The target is the bacterial mRNA interferase YoeB.

Target sequence: MPKIAELRPDLQEYIHVHGLWKKWVKAKSLFENNPFHASLNTELLEPKHRAIYSFRLDKKYRALFVYLGEEVEVFAITKHYRKS

Starting nanobody, numbered sequentially along the chain: QVQLVESGGGLVQAGGSLRLSCAASGRVGRIVLMGWYRQAPGKQRELVAAIIGRRKKNYGDFVKGRFTISRGNAKNTVYLQMNSLSVEDTAVYYCAAEEMRPGGVIIRSDDEYDYWGQGTQVTVSS

Every structure and outcome here reflects a computed view of the interface, not a laboratory measurement.

## G104N, V105F and I106V

Are G104N, V105F and I106V, made together in CDR3, favourable or unfavourable for binding? Neither; the prediction looks neutral.

Binder position 105 trades the target's E46 for L64, a more natural partner for a hydrophobic side chain. N104 only grazes target residues H80 to R82, and V106 makes no lasting contact. Although the binder's D110 gains bonds to the target's H49 and R50, the starting design remains the current lead.

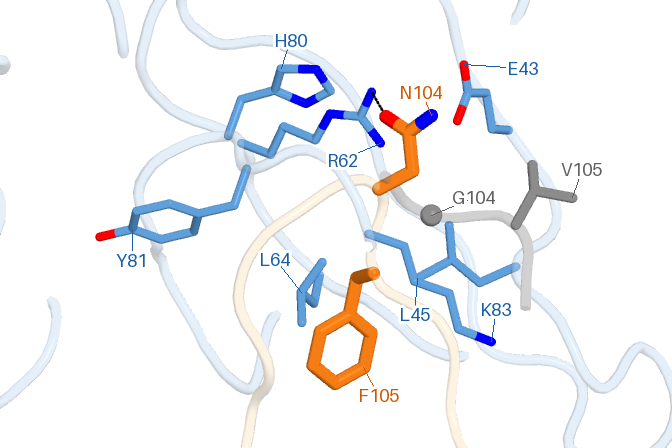
G104N and V105F near L45, L64 and Y81, with old side chains in gray, new ones in orange and target residues in blue. In every panel, a dashed line is a polar contact in that particular model; the text counts only contacts that most of the models share.

## K56R

Is K56R in CDR2 a good idea or a bad one? A good idea: predicted affinity rises.

Lysine rests against the target's V66, while arginine reaches both V66 and L68, probably because its longer, flat-ended side chain covers more hydrophobic surface. The binder's D110 also bonds to the target's H49 and R50. This candidate becomes the current lead.

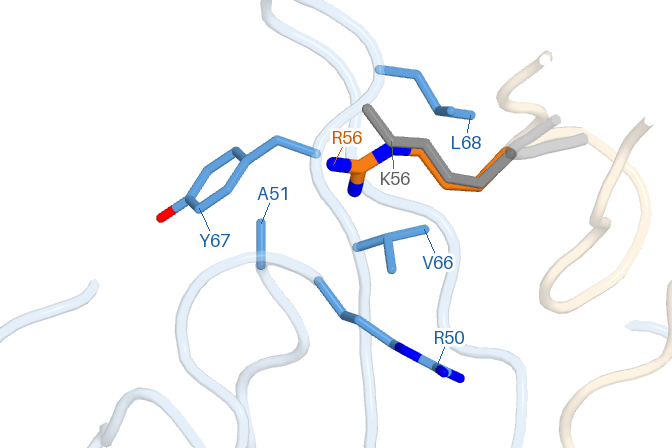
K56R beside the target's V66 and L68.

## I52V

Is the effect of the binder edit I52V on affinity positive, negative or null? Negative, as modelled.

In the current lead, this CDR2 isoleucine nestles against the target's own I52 and F75. Valine is just one carbon smaller, yet the candidate cannot be placed reliably on the target. That suggests the patch needs the full reach of isoleucine, which stays.

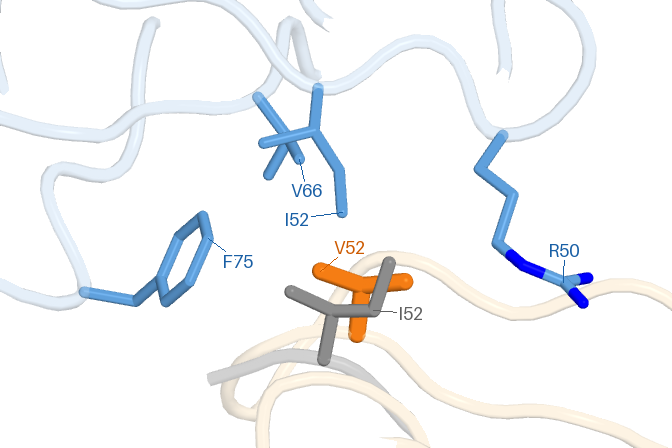
The binder's I52V facing the target's I52, V66 and F75.

## I52Q, G53R and R55Y

If the binder carried I52Q, G53R and R55Y, would binding get stronger? No, it is predicted to weaken greatly.

These CDR2 edits put a polar group at a hydrophobic contact, add bulk where glycine skims the target's E73 and F75, and remove the charge that pairs with its E71. No dependable binding arrangement emerges, and any of the three could be responsible. None is kept.

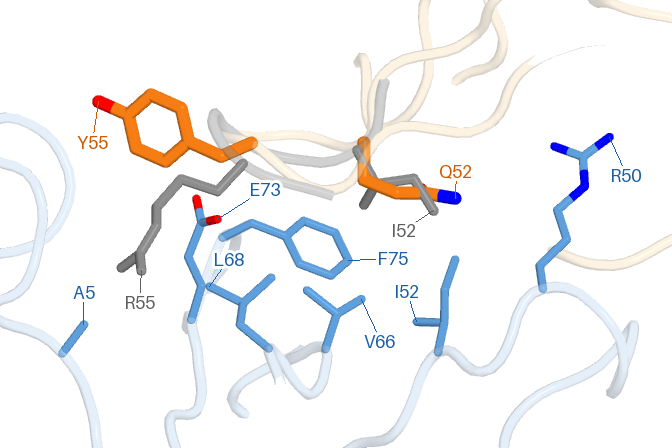
I52Q and R55Y overlaid on the current lead's pose, near the target's L68, E73 and F75.

## R54E

Is binding lower or higher after R54E in CDR2? Higher, according to the prediction.

The binder's R54 lies against the target's R8, bringing two positive charges together. Glutamate keeps that contact and the backbone hydrogen bond to the target's E73, and now also packs against E73. A better charge match with R8 is the likely benefit. R54E joins K56R in the current lead.

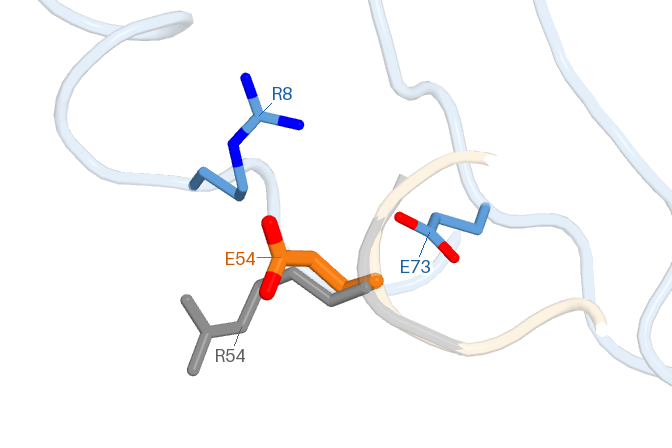
R54E beside the target's R8 and E73.

## E54N

Is E54N favourable or unfavourable for binding? Unfavourable, as computed.

Asparagine preserves the backbone hydrogen bond to the target's E73 but no longer packs against R8 or E73. Being shorter and uncharged, it presumably offers R8 less than glutamate does, so the current lead keeps E54.

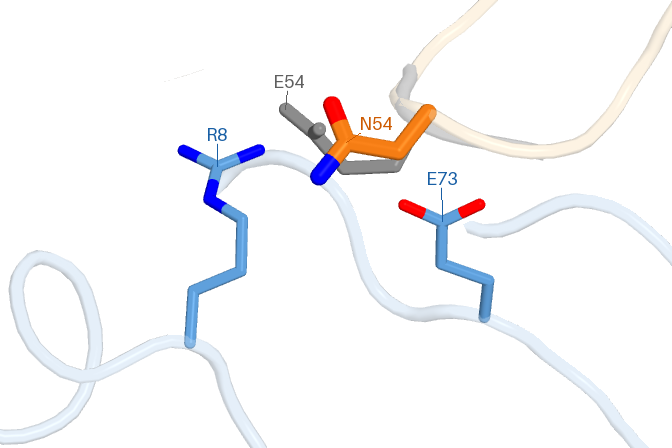
E54N with the target's R8 and E73.

## I52E

What about I52E in the binder: good idea or bad? A bad idea; predicted binding drops steeply.

The isoleucine's packing against the target's I52 and F75 gives way to an uncertain placement of the whole binder. Burying a carboxylate among nonpolar side chains is costly, which may explain the size of the loss. The edit is dropped.

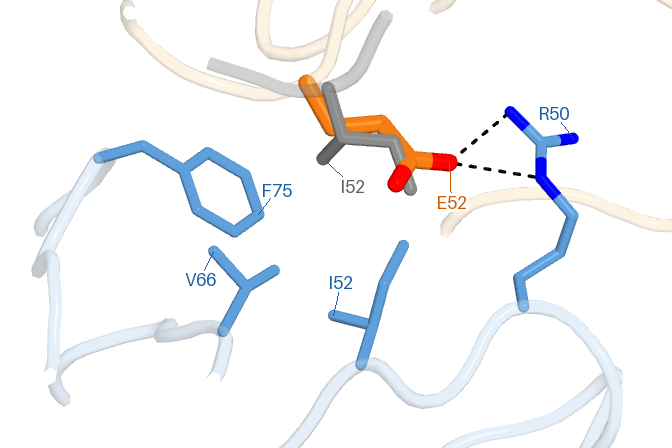
The binder's I52E near the target's I52, V66 and F75.

## L33W

Does L33W in CDR1 have a positive, negative or null effect on affinity? The expected effect is negative.

Tryptophan leans on the target's R50 as leucine does, but the binder shifts and its D110 loses hold of the target's H49. The large ring may simply be too bulky beside R50. The current lead is unchanged.

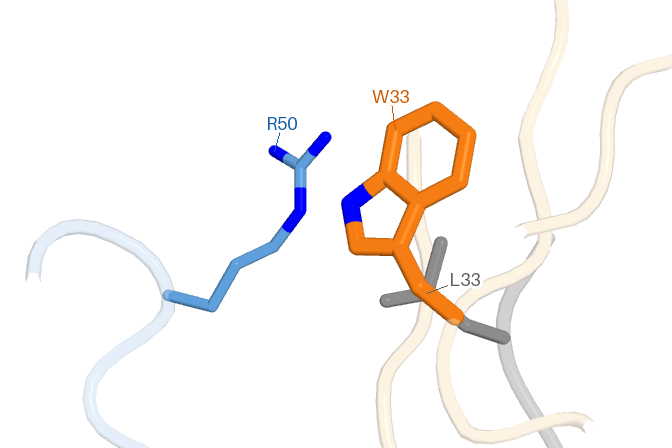
L33W next to the target's R50.

## D110I

Would the binder hold on more strongly with D110I in CDR3? No, modelled binding weakens instead.

Aspartate sits against the target's H49 and hydrogen-bonds to it. Isoleucine cannot make that side-chain bond and only brushes the target's R50. A branched hydrophobic group seems poorly suited to this polar spot, and the edit is not kept.

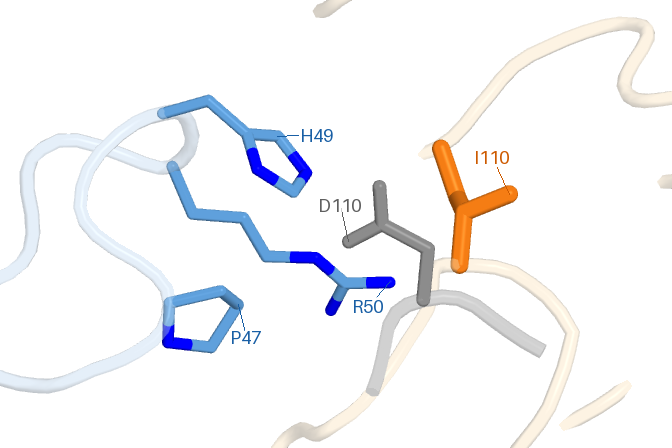
D110I near the target's P47, H49 and R50.

## R56Y

Does R56Y leave binding lower or higher? Lower, in the prediction.

Tyrosine covers the target's V66 and L68 as arginine does, and the binder's G103 even gains a backbone hydrogen bond with the target's Y81. The contacts therefore do not explain the loss. R56 stays.

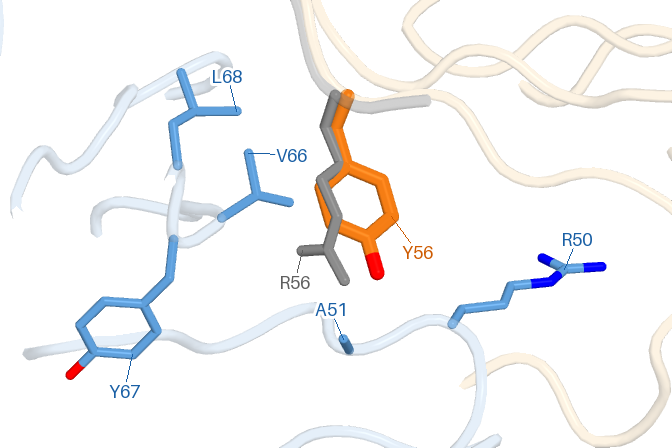
R56Y alongside the target's R50, V66 and L68.

## I52R, G53P and R108K

Taken together, are the binder edits I52R, G53P and R108K favourable or unfavourable? Strongly unfavourable for predicted binding.

The candidate finds no convincing position on the target. Arginine brings charge to the patch formed by the target's I52 and F75, and proline restricts the CDR2 backbone. R108K, at a faint CDR3 contact with the target's P47, looks milder, but the effects cannot be separated. All three are discarded.

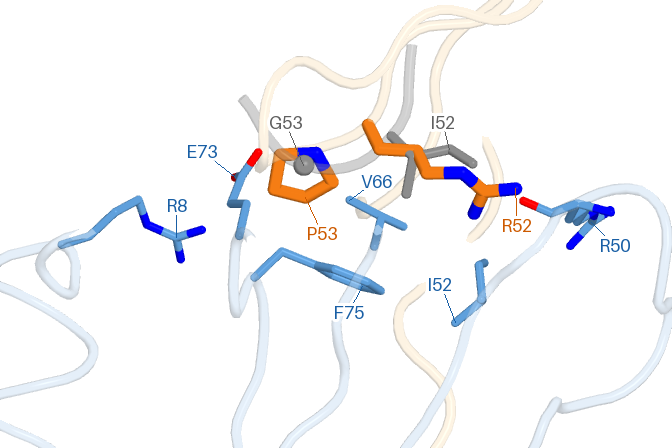
I52R and G53P overlaid on the current lead's pose, near the target's I52, E73 and F75.

## M100A

Is trimming CDR3 with M100A a good idea or a bad one? Neither, really. Computed binding holds steady.

Methionine rests on the target's A76, whereas alanine only skims A76 and T78. That packing apparently contributes little. With nothing gained, the current lead keeps M100.

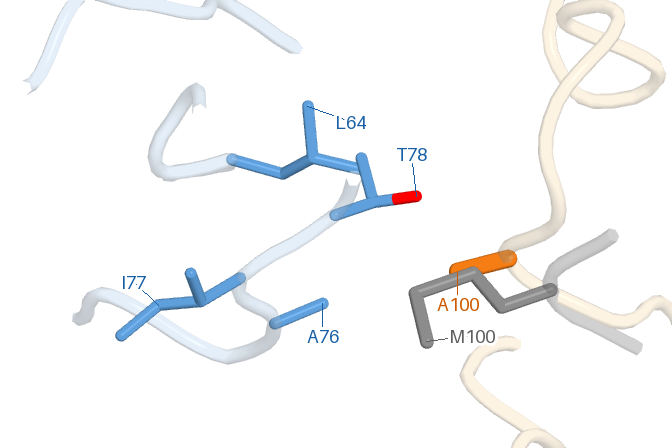
M100A near the target's A76 and T78.

## L33A

Is the effect of L33A on affinity positive, negative or null? Positive, by prediction.

Alanine nearly withdraws from the target's R50, and the binder's D110 loses its contacts with the target's H49, so no new contact explains the gain. Since tryptophan fares worse than leucine and alanine better, a reasonable inference is that R50 benefits from room. L33A enters the current lead.

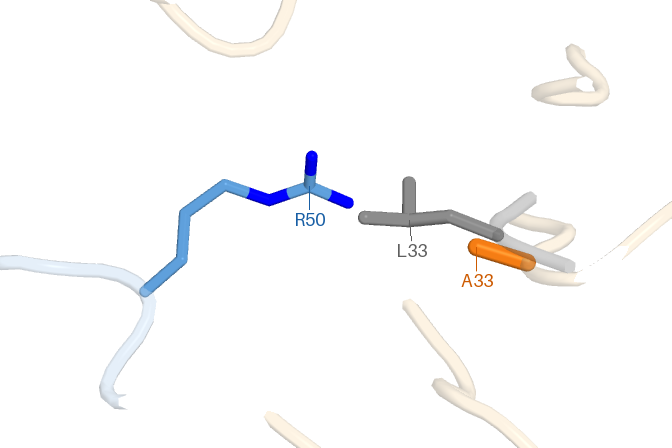
L33A next to the target's R50.

## R55L

If the binder carried R55L in CDR2, would it bind more strongly? No, it is expected to bind far more weakly.

Leucine retains the packing against the target's L68 and the backbone hydrogen bond to E73, and adds packing against E73. What disappears is the salt bridge to the target's E71, so that charge pair is probably important. R55 is retained.

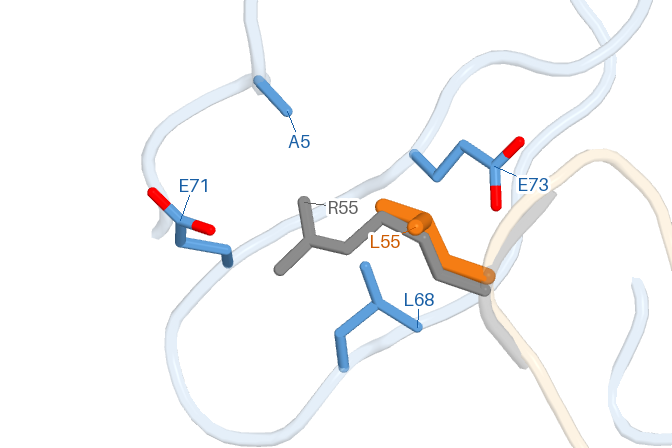
R55L among the target's L68, E71 and E73.

## R30F

Is binding lower or higher after R30F in CDR1? Much lower, as modelled.

In the current lead, R30 has no stable partner. Phenylalanine settles against the target's R8, F75 and A76, and the binder's I52 gains contact with the target's R50. These additions do not account for the drop, a reminder that more contact need not mean a better design. The candidate is set aside.

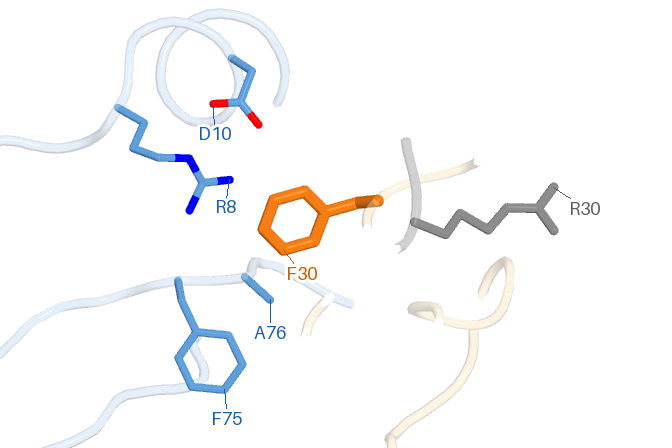
R30F near the target's R8, F75 and A76.

## I106V

Is I106V alone favourable or unfavourable? Neither; it is predicted to be neutral.

This CDR3 isoleucine only grazes the target's E46 and R62, and valine just as lightly meets its L45. There seems to be little packing to lose, and the current lead stays as it is.

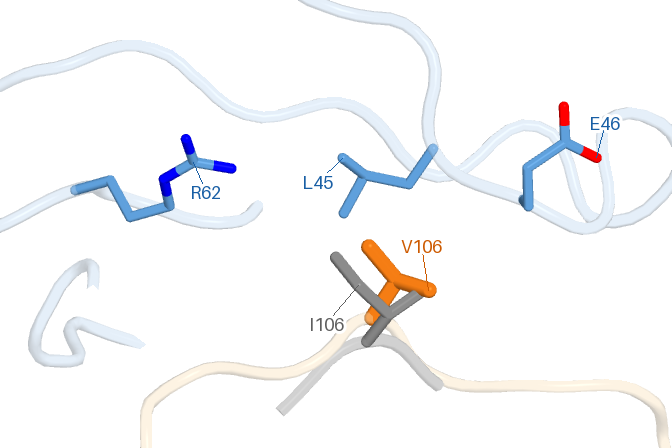
I106V near the target's L45, E46 and R62.

## R30F, V105F and D110G

Is combining R30F, V105F and D110G a good idea or a bad one? A good idea: computed affinity rises.

The binder shifts on the target. Where V105 meets the target's Y81, F105 lies against the hydrophobic L45 and L64 and forms backbone hydrogen bonds with H80 and R82. F30 rests on the target's R8, and position 110 swaps a faint contact with H49 for one with P47. The binder's I52 adds packing against the target's R50 and V66, and I106 against S84, while E54 stops packing against E73.

No single edit can take the credit. R30F alone is predicted to be very harmful, and V105F appears earlier in a neutral combination, so the benefit probably depends on context. All three are carried forward.

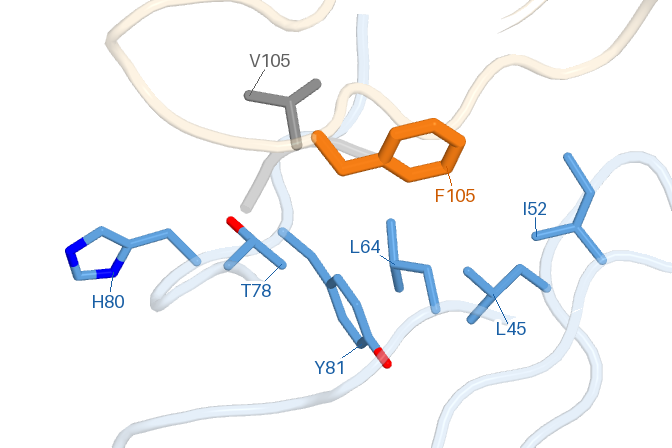
V105F among the target's L45, L64, H80 and Y81.

## I107P

Is the effect of I107P in CDR3 positive, negative or null? Sharply negative for predicted affinity.

I107 packs against the target's E46, Y81 and K83 and pairs its backbone with R82 and S84. Proline, which lacks a backbone NH to donate, only brushes the target's E46 and P47. The binder's I52 and F105 lose some packing too, suggesting that this stretch steadies the wider interface. I107 stays.

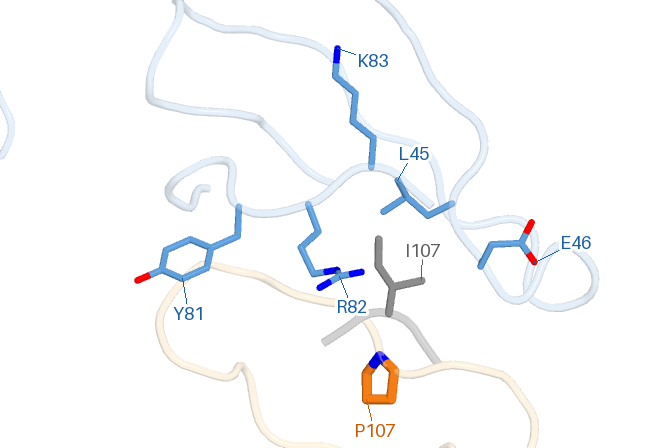
I107P beside the target's E46, Y81, R82 and K83.

## What YoeB wants from a binder

The best design is the candidate that adds R30F, V105F and D110G to K56R, R54E and L33A. Its interface is modelled with confidence, and it is predicted to bind far better than the starting nanobody.

Its sequence: QVQLVESGGGLVQAGGSLRLSCAASGRVGFIVAMGWYRQAPGKQRELVAAIIGERRKNYGDFVKGRFTISRGNAKNTVYLQMNSLSVEDTAVYYCAAEEMRPGGFIIRSGDEYDYWGQGTQVTVSS

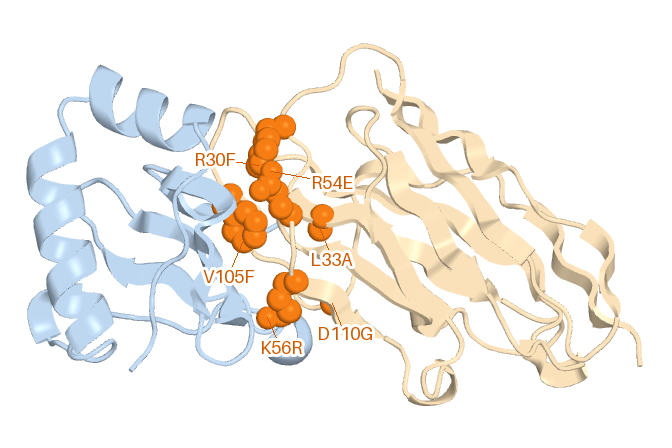
The final complex, with the target in pale blue, the binder in pale orange and side chains that differ from the start as orange spheres.

The predictions favour an interface carried by CDR2 and CDR3. In CDR2, they favour isoleucine at 52 for the target's hydrophobic I52, V66 and F75, glutamate at 54 beside its R8, arginine at 55 to pair with its E71, and arginine at 56 across its V66 and L68.

In CDR3, the favoured arrangement has the hydrophobic F105 and I107 packed against the target while their backbones bond to its H80, R82 and S84. The binder's acidic E98 and D111 engage the target's R50 and H49, though neither is tested by an edit. In CDR1, V32 covers the target's F75, and a small residue is preferred at 33. F30, F105 and G110 are supported only as a set, while trimming 100 or 106 makes little difference where tried.

The predictions argue against a smaller or charged residue at binder position 52, bulk at 33, loss of the positive charge at 55, tyrosine at 56 and proline at 107.